Interviewer: What chemical problem does this site pose?

Designer: The target is an Hpt domain-containing protein from Paenibacillus. Its helices present leucine, isoleucine and phenylalanine beside polar and charged side chains, so a binder has to cover greasy surface without stranding groups that need hydrogen bonds. Everything said here about structures and binding is computed, not measured.

Interviewer: The target sequence is: MAELKKSKYKRLDMQAAIRRLGDNEVLYDTILHLFVNNHRSVSEEIRLELVAGNRESAIMAAHSFKGAALNVGVSELAGQADSIIRHITVAQLSAVQQLLNELDDQMKEFIELIVEANSK

The starting minibinder is: DDDDDEALKKFVKKKLKKLRNKNKKFIKEKVKKGRKKLEKRLERLFDKYQKLVEENDDDDVYAIAQQGFILYVYAIGKDGDKKDLEKILSDII

The predicted pose of the binder on its target:
């Protein structure tokens, strides 16, 4: 947790998420672990749906990720998902590839920070 | 714009219904005493979040529903098998 507080992921966002869970850090750690396991490949999932022409499915995947990110208090990831949703919705698909690359990079960085925090 | 709001509402309603059914099964399988009372509380919680989905245009509606169900599932399952609890929570997240 200390390493996550040093990153660009704001400490106040994560503390607010823990407070919304009744100040239960064990539950928060569980939710955070499930977030990573369920969404670590979200950028690839969205990319594949767009390549297949399944725009609605891509949007739904991004909405699911955004909701989960808000629950764990990583508002920057949720904001990236929101930007992806907006660009898919208005068919600005050339911009979406760069946004997906950025989301992928941010997810990898976030996961590395979580792994480091757990591997003392 | 309106299509995005309807798609989000449909998605959240589907997720809420799926979660309702799983929680009902969990209560039925793991809770013998007081089960009817817990099932009634679950139905009221579902009705509450379904109303929020229908009345709210905010993209945060899904996160609010998830939060409510996380707390509800945790309260029921915190003293039970941790793997059972994590399996249900995984479906929410």
């Amino acid at each position: 947790m200390a390493e996550l507080k040093k990153s660009k992921y704001k400490r106040l966002d994560m503390q607010a998420a823990i407070r919304r869970l009744g100040d239960n850090e064990v539950l928060y750690d569980t939710i955070l672990h499930l977030f990573v396991n369920n969404h670590r490949s979200v950028s690839e999932e969205i990319r594949l749906e767009l390549v297949a022409g399944n725009r609605e499915s891509a949007i739904m995947a991004a909405h699911s990720f955004k909701g989960a990110a808000l629950n764990v208090g990583v508002s920057e990831l949720a904001g990236q998902a929101d930007s992806i949703i907006r660009h898919i919705t208005v068919a600005q698909l050339s911009a979406v590839q760069q946004l997906l690359n950025e989301l992928d990079d941010q997810m990898k960085e976030f996961i590395e920070l979580i792994v480091e925090a757990n591997s003392k | 714009d309106d299509d995005d709001d309807e798609a989000l509402k449909k998605f959240v309603k589907k997720k809420l219904k799926k979660l309702r059914n799983k929680n009902k099964k969990f209560i039925k399988e793991k809770v013998k005493k007081g089960r009817k009372k817990l099932e009634k509380r679950l139905e009221r919680l579902f009705d509450k979040y379904q109303k929020l989905v229908e009345e709210n245009d905010d993209d945060d509606v899904y996160a609010i529903a998830q939060q409510g169900f996380i707390l509800y599932v945790y309260a029921i399952g915190k003293d039970g098998d941790k793997k059972d609890l994590e399996k249900i929570l995984s479906d929410i997240i």

How do they meet?

Designer: Binder helix 1 lies against target Met60, His63, Ser64 and Thr89. Helix 3 runs from target Lys66 and Asn71 to Arg20 and Leu27, while helix 4 and the tail cover target Ile31, Leu34 and Phe35. Each mutant alters the binder and is compared with the incumbent, the best design so far.

Interviewer: If Gln67Leu with Tyr74Ile were built, would it beat the starting design?

Designer: Probably not; it is predicted to fall short. In helix 3, Gln67 hydrogen-bonds to the backbone of target Arg20, and Tyr74 to target Asn24. Neither new side chain can do that, which may be why the mutant has no reliable pose.

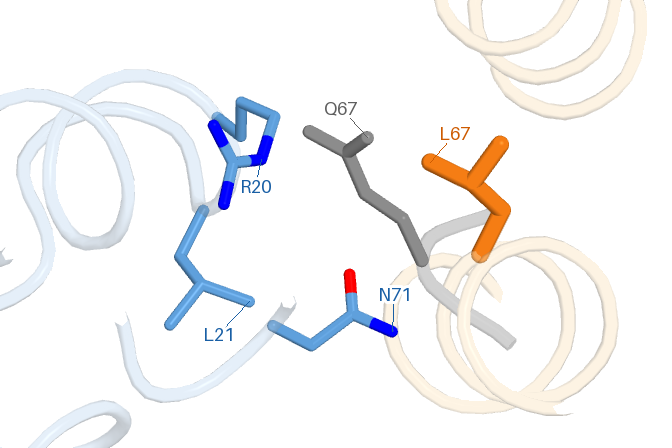
Gln67Leu near target Arg20, Leu21 and Asn71, with the old side chain gray, the new one orange and target residues blue. Only one of the repeated predictions is pictured each time, with dashes for its possible hydrogen bonds; some don't hold up in repeat predictions, and the text doesn't count them.

Interviewer: Is complex formation favoured or disfavoured by Asp59Glu with Gln66His?

Designer: Disfavoured, by prediction. Also in helix 3, Asp59 forms a salt bridge with target Lys66, and Gln66 hydrogen-bonds to target Asn71. Altered reach could upset either, but the mutant's placement is too uncertain to tell.

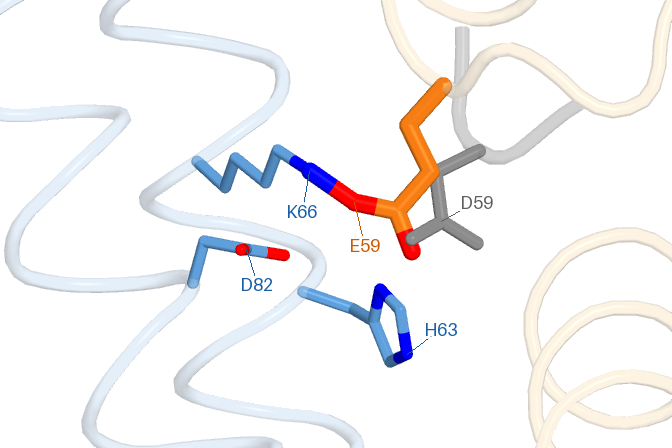
Asp59Glu with target His63, Lys66 and Asp82.

Interviewer: Would Glu86Met with Ile93Tyr be a gain or a loss?

Designer: A large predicted loss. Glu86 in helix 4 rests on target Thr30. The terminal Ile93 nestles among target Ile31, Leu34 and Phe35, where tyrosine may be too big, though no dependable pose shows this.

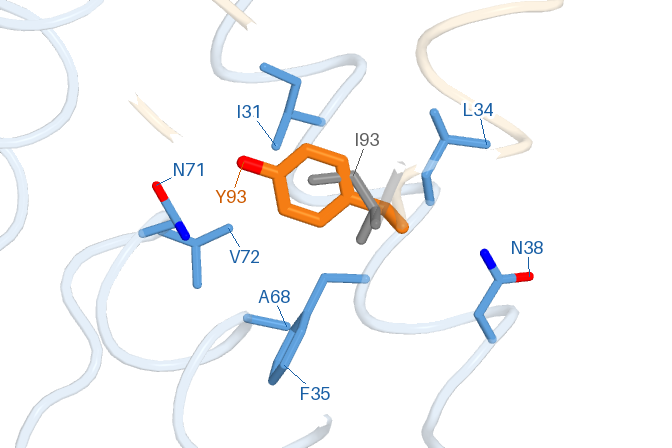
Ile93Tyr with target Ile31, Leu34, Phe35 and their neighbours.

Interviewer: Would Gln66Trp alone outdo the incumbent?

Designer: Probably not; the prediction is worse, with no settled pose. The amide that bonds to target Asn71 gives way to a bulky ring, which suggests that this spot suits a slim polar group.

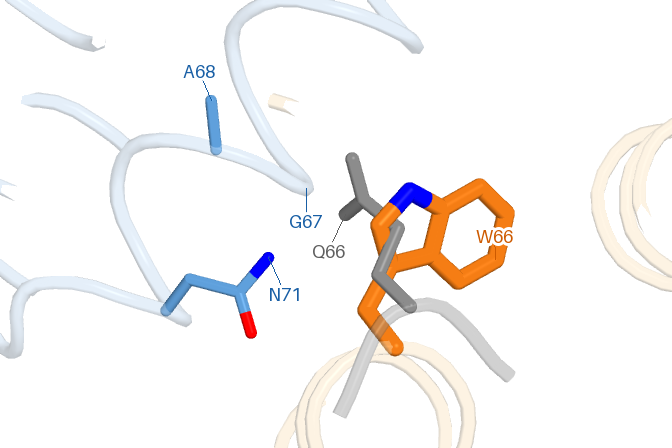
Gln66Trp with target Gly67, Ala68 and Asn71.

Interviewer: Do Asp4Glu and Gly34Asn favour the complex?

Designer: Strongly, in the prediction, and this mutant becomes the incumbent. Binder position 4, in helix 1, touches target Thr89 before and after, while loop position 34 has no steady contact either way. Binder Lys15 gains a hydrogen bond to target Ser64, but the contacts hardly explain so large a change.

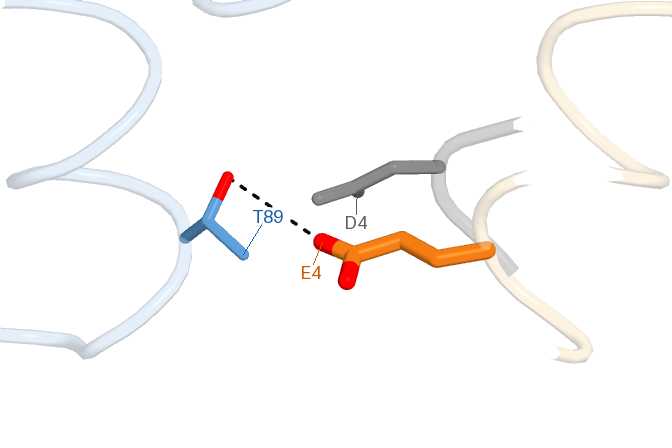
Asp4Glu beside target Thr89.

Interviewer: Gain or loss for Glu86Met with Ile93Ala?

Designer: A heavy computed loss. Glu86 only grazes target Thr30 and Leu34, whereas Ile93 fills the hydrophobic patch by target Phe35. Alanine could leave that underfilled, but the pose is unresolved, and Glu86Met may share the blame.

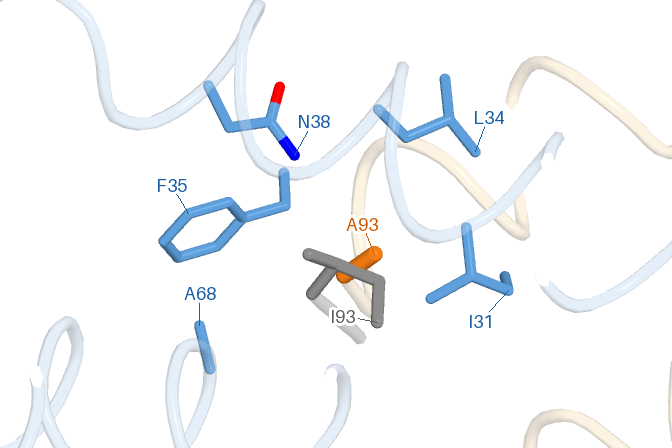
Ile93Ala with target Ile31, Leu34, Phe35, Asn38 and Ala68.

Interviewer: Would a mutant with Ala63His and Ile93Met bind better?

Designer: Probably not; it is expected to fall far short. Binder Ala63, in helix 3, sits close against target Gly67 and Leu70, where histidine may not fit. Methionine is greasy but lacks isoleucine's branching. Without a credible pose, I cannot separate the two.

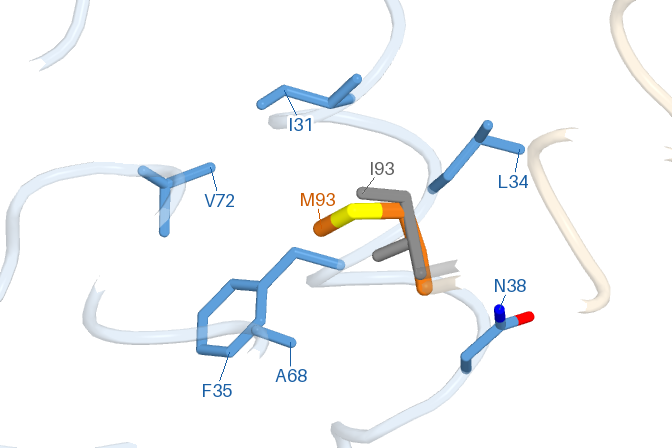
Ile93Met with target Ile31, Leu34, Phe35 and nearby residues.

Interviewer: Is association favoured by Ser90Phe?

Designer: It is strongly disfavoured in the model. Ser90, in helix 4, leans on target Leu34 and bonds to target Asn38 through both backbone and side chain. Losing the hydroxyl may matter, although the mutant's position is uncertain.

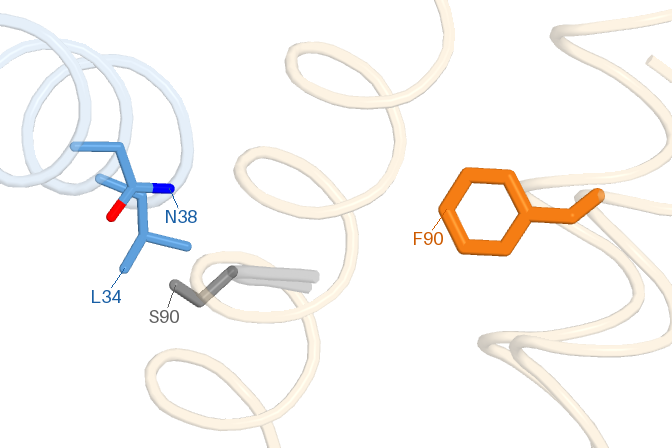
Ser90Phe laid onto the earlier design's pose, with target Leu34 and Asn38.

Interviewer: Would Phe11Trp be a gain or a loss?

Designer: A predicted gain, and it is carried forward. In the incumbent, Phe11 of helix 1 touches only target Met60; tryptophan also reaches target His63 and Ser64. Binder Leu89 picks up target Ile31, while the Lys15 hydrogen bond disappears. The broader ring plausibly covers this surface better.

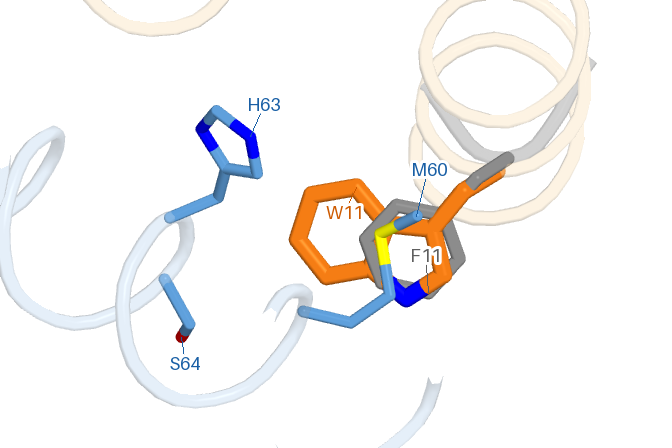
Phe11Trp with target Met60, His63 and Ser64.

Interviewer: Would Asp59Glu with Ser90Asp beat that incumbent?

Designer: Probably not; it is modelled as far worse. Glu59 keeps the salt bridge to target Lys66 but loses aspartate's packing on Lys66 and its contacts with target His63, including a hydrogen bond. Binder Ala63 also loses its backbone bond to target Asn71. Asp90 retains serine's contacts, though a charge beside target Leu34 could be costly.

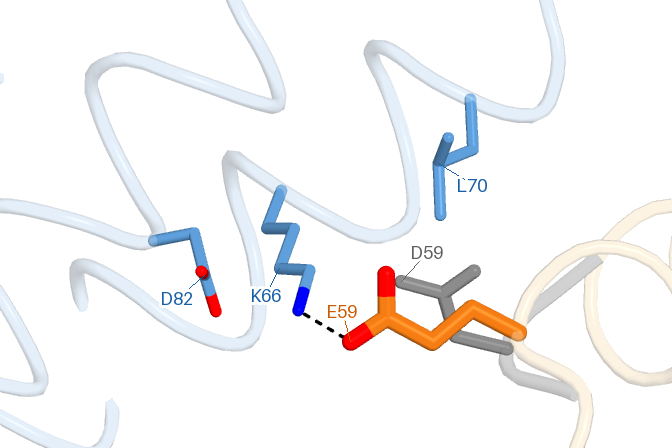
Asp59Glu with target Lys66, Leu70 and Asp82, the old binder laid onto the new pose.

Interviewer: Do Leu8Ile and Leu89Asn favour or disfavour the complex?

Designer: They disfavour it sharply in the prediction, leaving no trustworthy pose. Leu8 in helix 1 lies on target His63, and Leu89 in helix 4 on target Ile31. Isoleucine suits helices less well, and asparagine is a poor partner for hydrocarbon, so either could contribute.

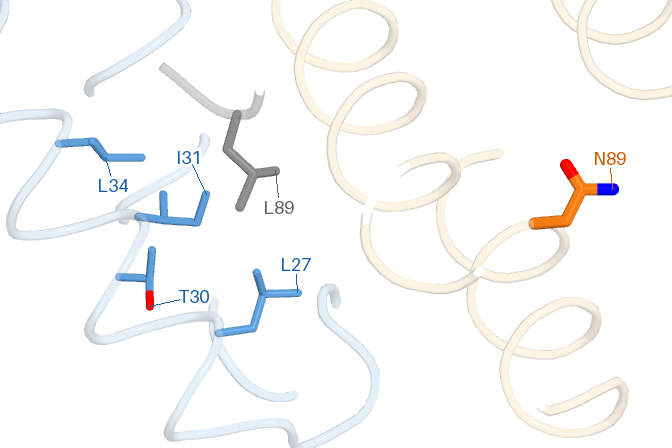
Leu89Asn laid onto the earlier design's pose, with target Leu27, Thr30, Ile31 and Leu34.

Interviewer: And Gln66Phe with Leu71Ile, gain or loss?

Designer: A large expected loss. Phe66 merely brushes target Asn71, giving up glutamine's hydrogen bond and its packing on target Gly67. Binder Ile71, in helix 3, still meets target Leu21. Elsewhere, binder Trp11 and Asp59 lose packing on target His63, and binder Asp60 its salt bridge to target Lys66, suggesting a wider disturbance.

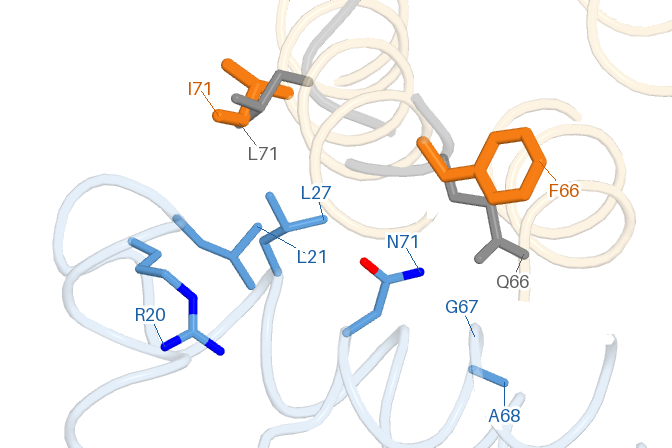
Leu71Ile and Gln66Phe with target Leu21, Gly67, Asn71 and neighbours.

Interviewer: Would Gln66Trp with Gln67Ile surpass the incumbent?

Designer: Probably not; the prediction is much poorer, with no clear pose. Both amides go, one bonded to target Asn71 and the other lying against target Arg20. That fits the earlier Gln66Trp result, but leaves isoleucine's share unknown.

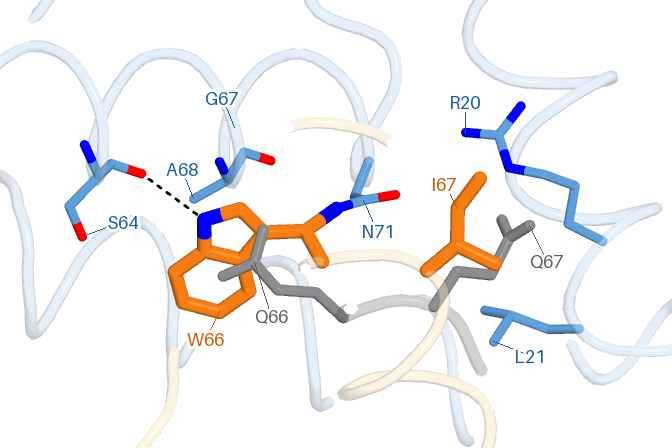
Gln66Trp and Gln67Ile with target Arg20, Leu21, Gly67, Asn71 and neighbours.

Interviewer: Is binding favoured by Ala63Gly with Gln66Asn?

Designer: Disfavoured, as computed. Glycine keeps the backbone bond to target Asn71 but loses contact with target Leu70, and the shorter asparagine seems unable to reach far enough for glutamine's hydrogen bond. Binder Ile70 gains contact with target Asn71, while binder Asp59 loses its bond to target His63 and its packing on target Lys66.

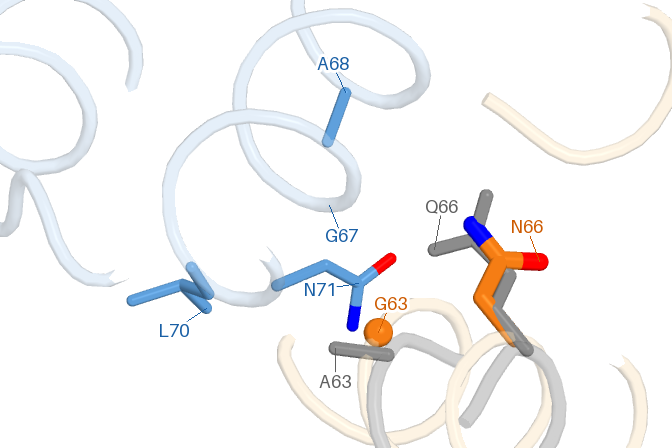
Ala63Gly and Gln66Asn with target Gly67, Ala68, Leu70 and Asn71.

Interviewer: Would Gln67Arg with Gly80Val be a gain or a loss?

Designer: A predicted gain, giving a new incumbent. Arg67 still lies along target Arg20, and adds packing on target Leu21 and a hydrogen bond to target Asn71, which may outweigh the nearby like charge. Binder Ile93 gains target Ala68, and Tyr74 loses its bond to target Asn24. Loop position 80 has no steady contact before or after, but valine could act through the fold.

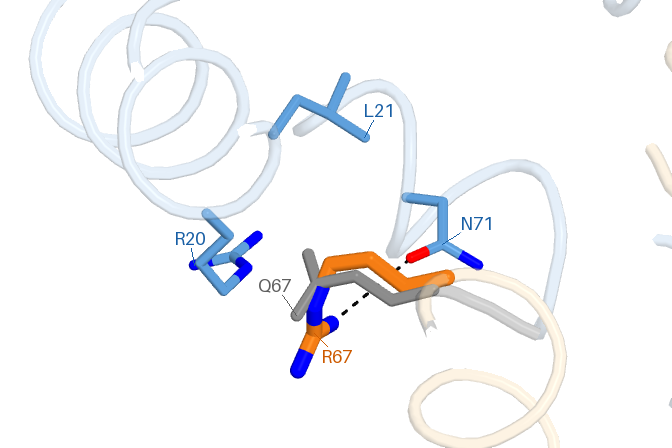
Gln67Arg with target Arg20, Leu21 and Asn71.

Interviewer: If Leu19Phe and Asn23Ile were added, would that do better?

Designer: Most likely yes, by prediction, and both are kept. Neither helix 1 position holds a lasting target contact, before or after, though binder Tyr62 now meets target Gly67. The replacements might firm up the binder itself; the contacts say little more.

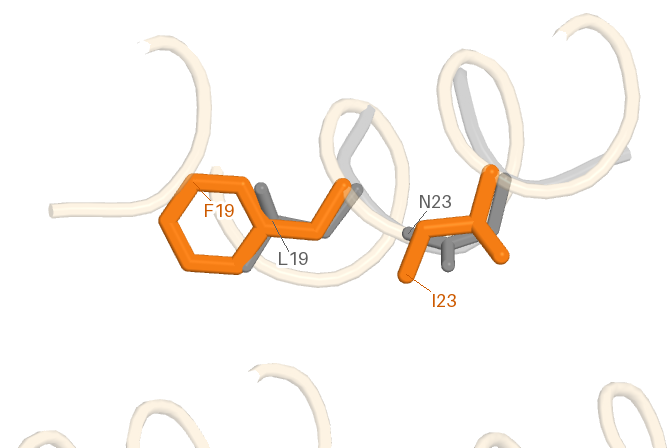
Leu19Phe and Asn23Ile, with no target residue close enough to draw.

Interviewer: Is the complex favoured by Leu8Arg with Ile93Leu?

Designer: Disfavoured, in the model. Arg8 still touches target His63, and Leu93 keeps all of isoleucine's partners, including the backbone bond to target His39. The contacts do not explain the decline.

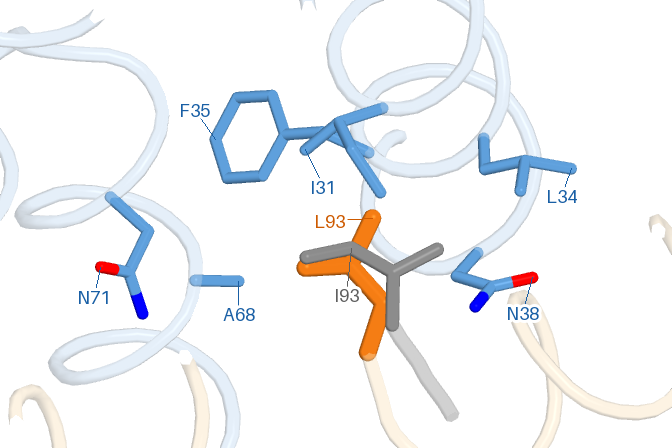
Ile93Leu with target Ile31, Leu34, Phe35 and surrounding residues.

Interviewer: Gain or loss for Leu89Met with Ser90Tyr?

Designer: A predicted loss. Met89 trades firm packing on target Ile31 for glancing contacts with target Leu27, Thr30, Ile31 and Leu34. Tyr90 keeps serine's contacts, including the bonds to target Asn38, and adds target Asn37. So a ring can fit there, and the looser methionine may be the cost, though neither replacement is isolated.

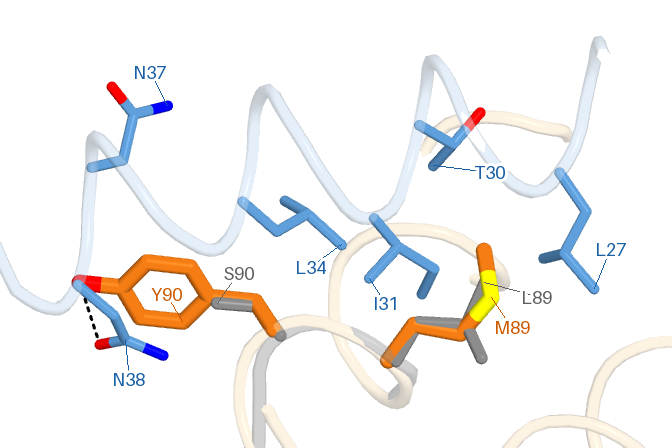
Ser90Tyr and Leu89Met with target Ile31, Leu34, Asn37, Asn38 and neighbours.

Interviewer: Which design is best overall?

Designer: The one carrying Asp4Glu, Phe11Trp, Leu19Phe, Asn23Ile, Gly34Asn, Gln67Arg and Gly80Val. It is predicted to bind far better than the start, with a confidently modelled interface.

Its sequence is: DDDEDEALKKWVKKKLKKFRNKIKKFIKEKVKKNRKKLEKRLERLFDKYQKLVEENDDDDVYAIAQRGFILYVYAIGKDVDKKDLEKILSDII

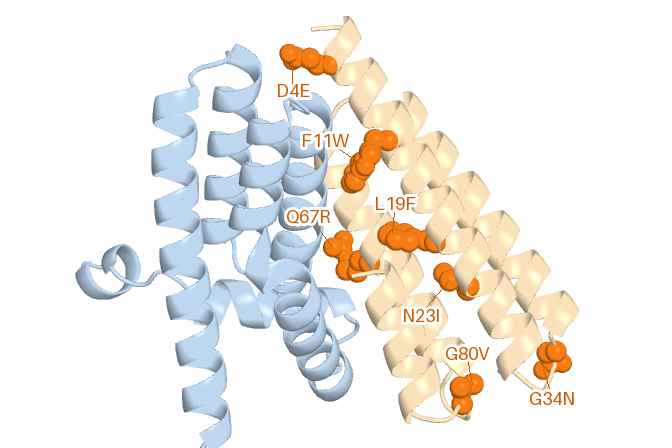
The final complex, target pale blue and binder pale orange, with side chains that differ from the start as orange spheres.

Interviewer: What does this target want from a binder?

Designer: The predictions favour a broad aromatic, Trp11, over target Met60, His63 and Ser64, with Leu8 alongside. In helix 3 they favour short, acidic Asp59 by target Lys66, small Ala63 against target Leu70, and long polar Gln66 and Arg67 reaching target Asn71. Binder Ile70, Leu71, Tyr74, Leu89 and Ile93 cover the hydrophobic stretch from target Leu21 to Phe35, while Ser90 bonds to target Asn38.

They argue against tryptophan at binder position 66 and phenylalanine at 90, each unfavourable alone. More tentatively, since these replacements come in pairs, avoid lengthening Asp59, shortening Gln66, resizing Ala63, or exchanging Leu89 or Ile93, even for similar side chains.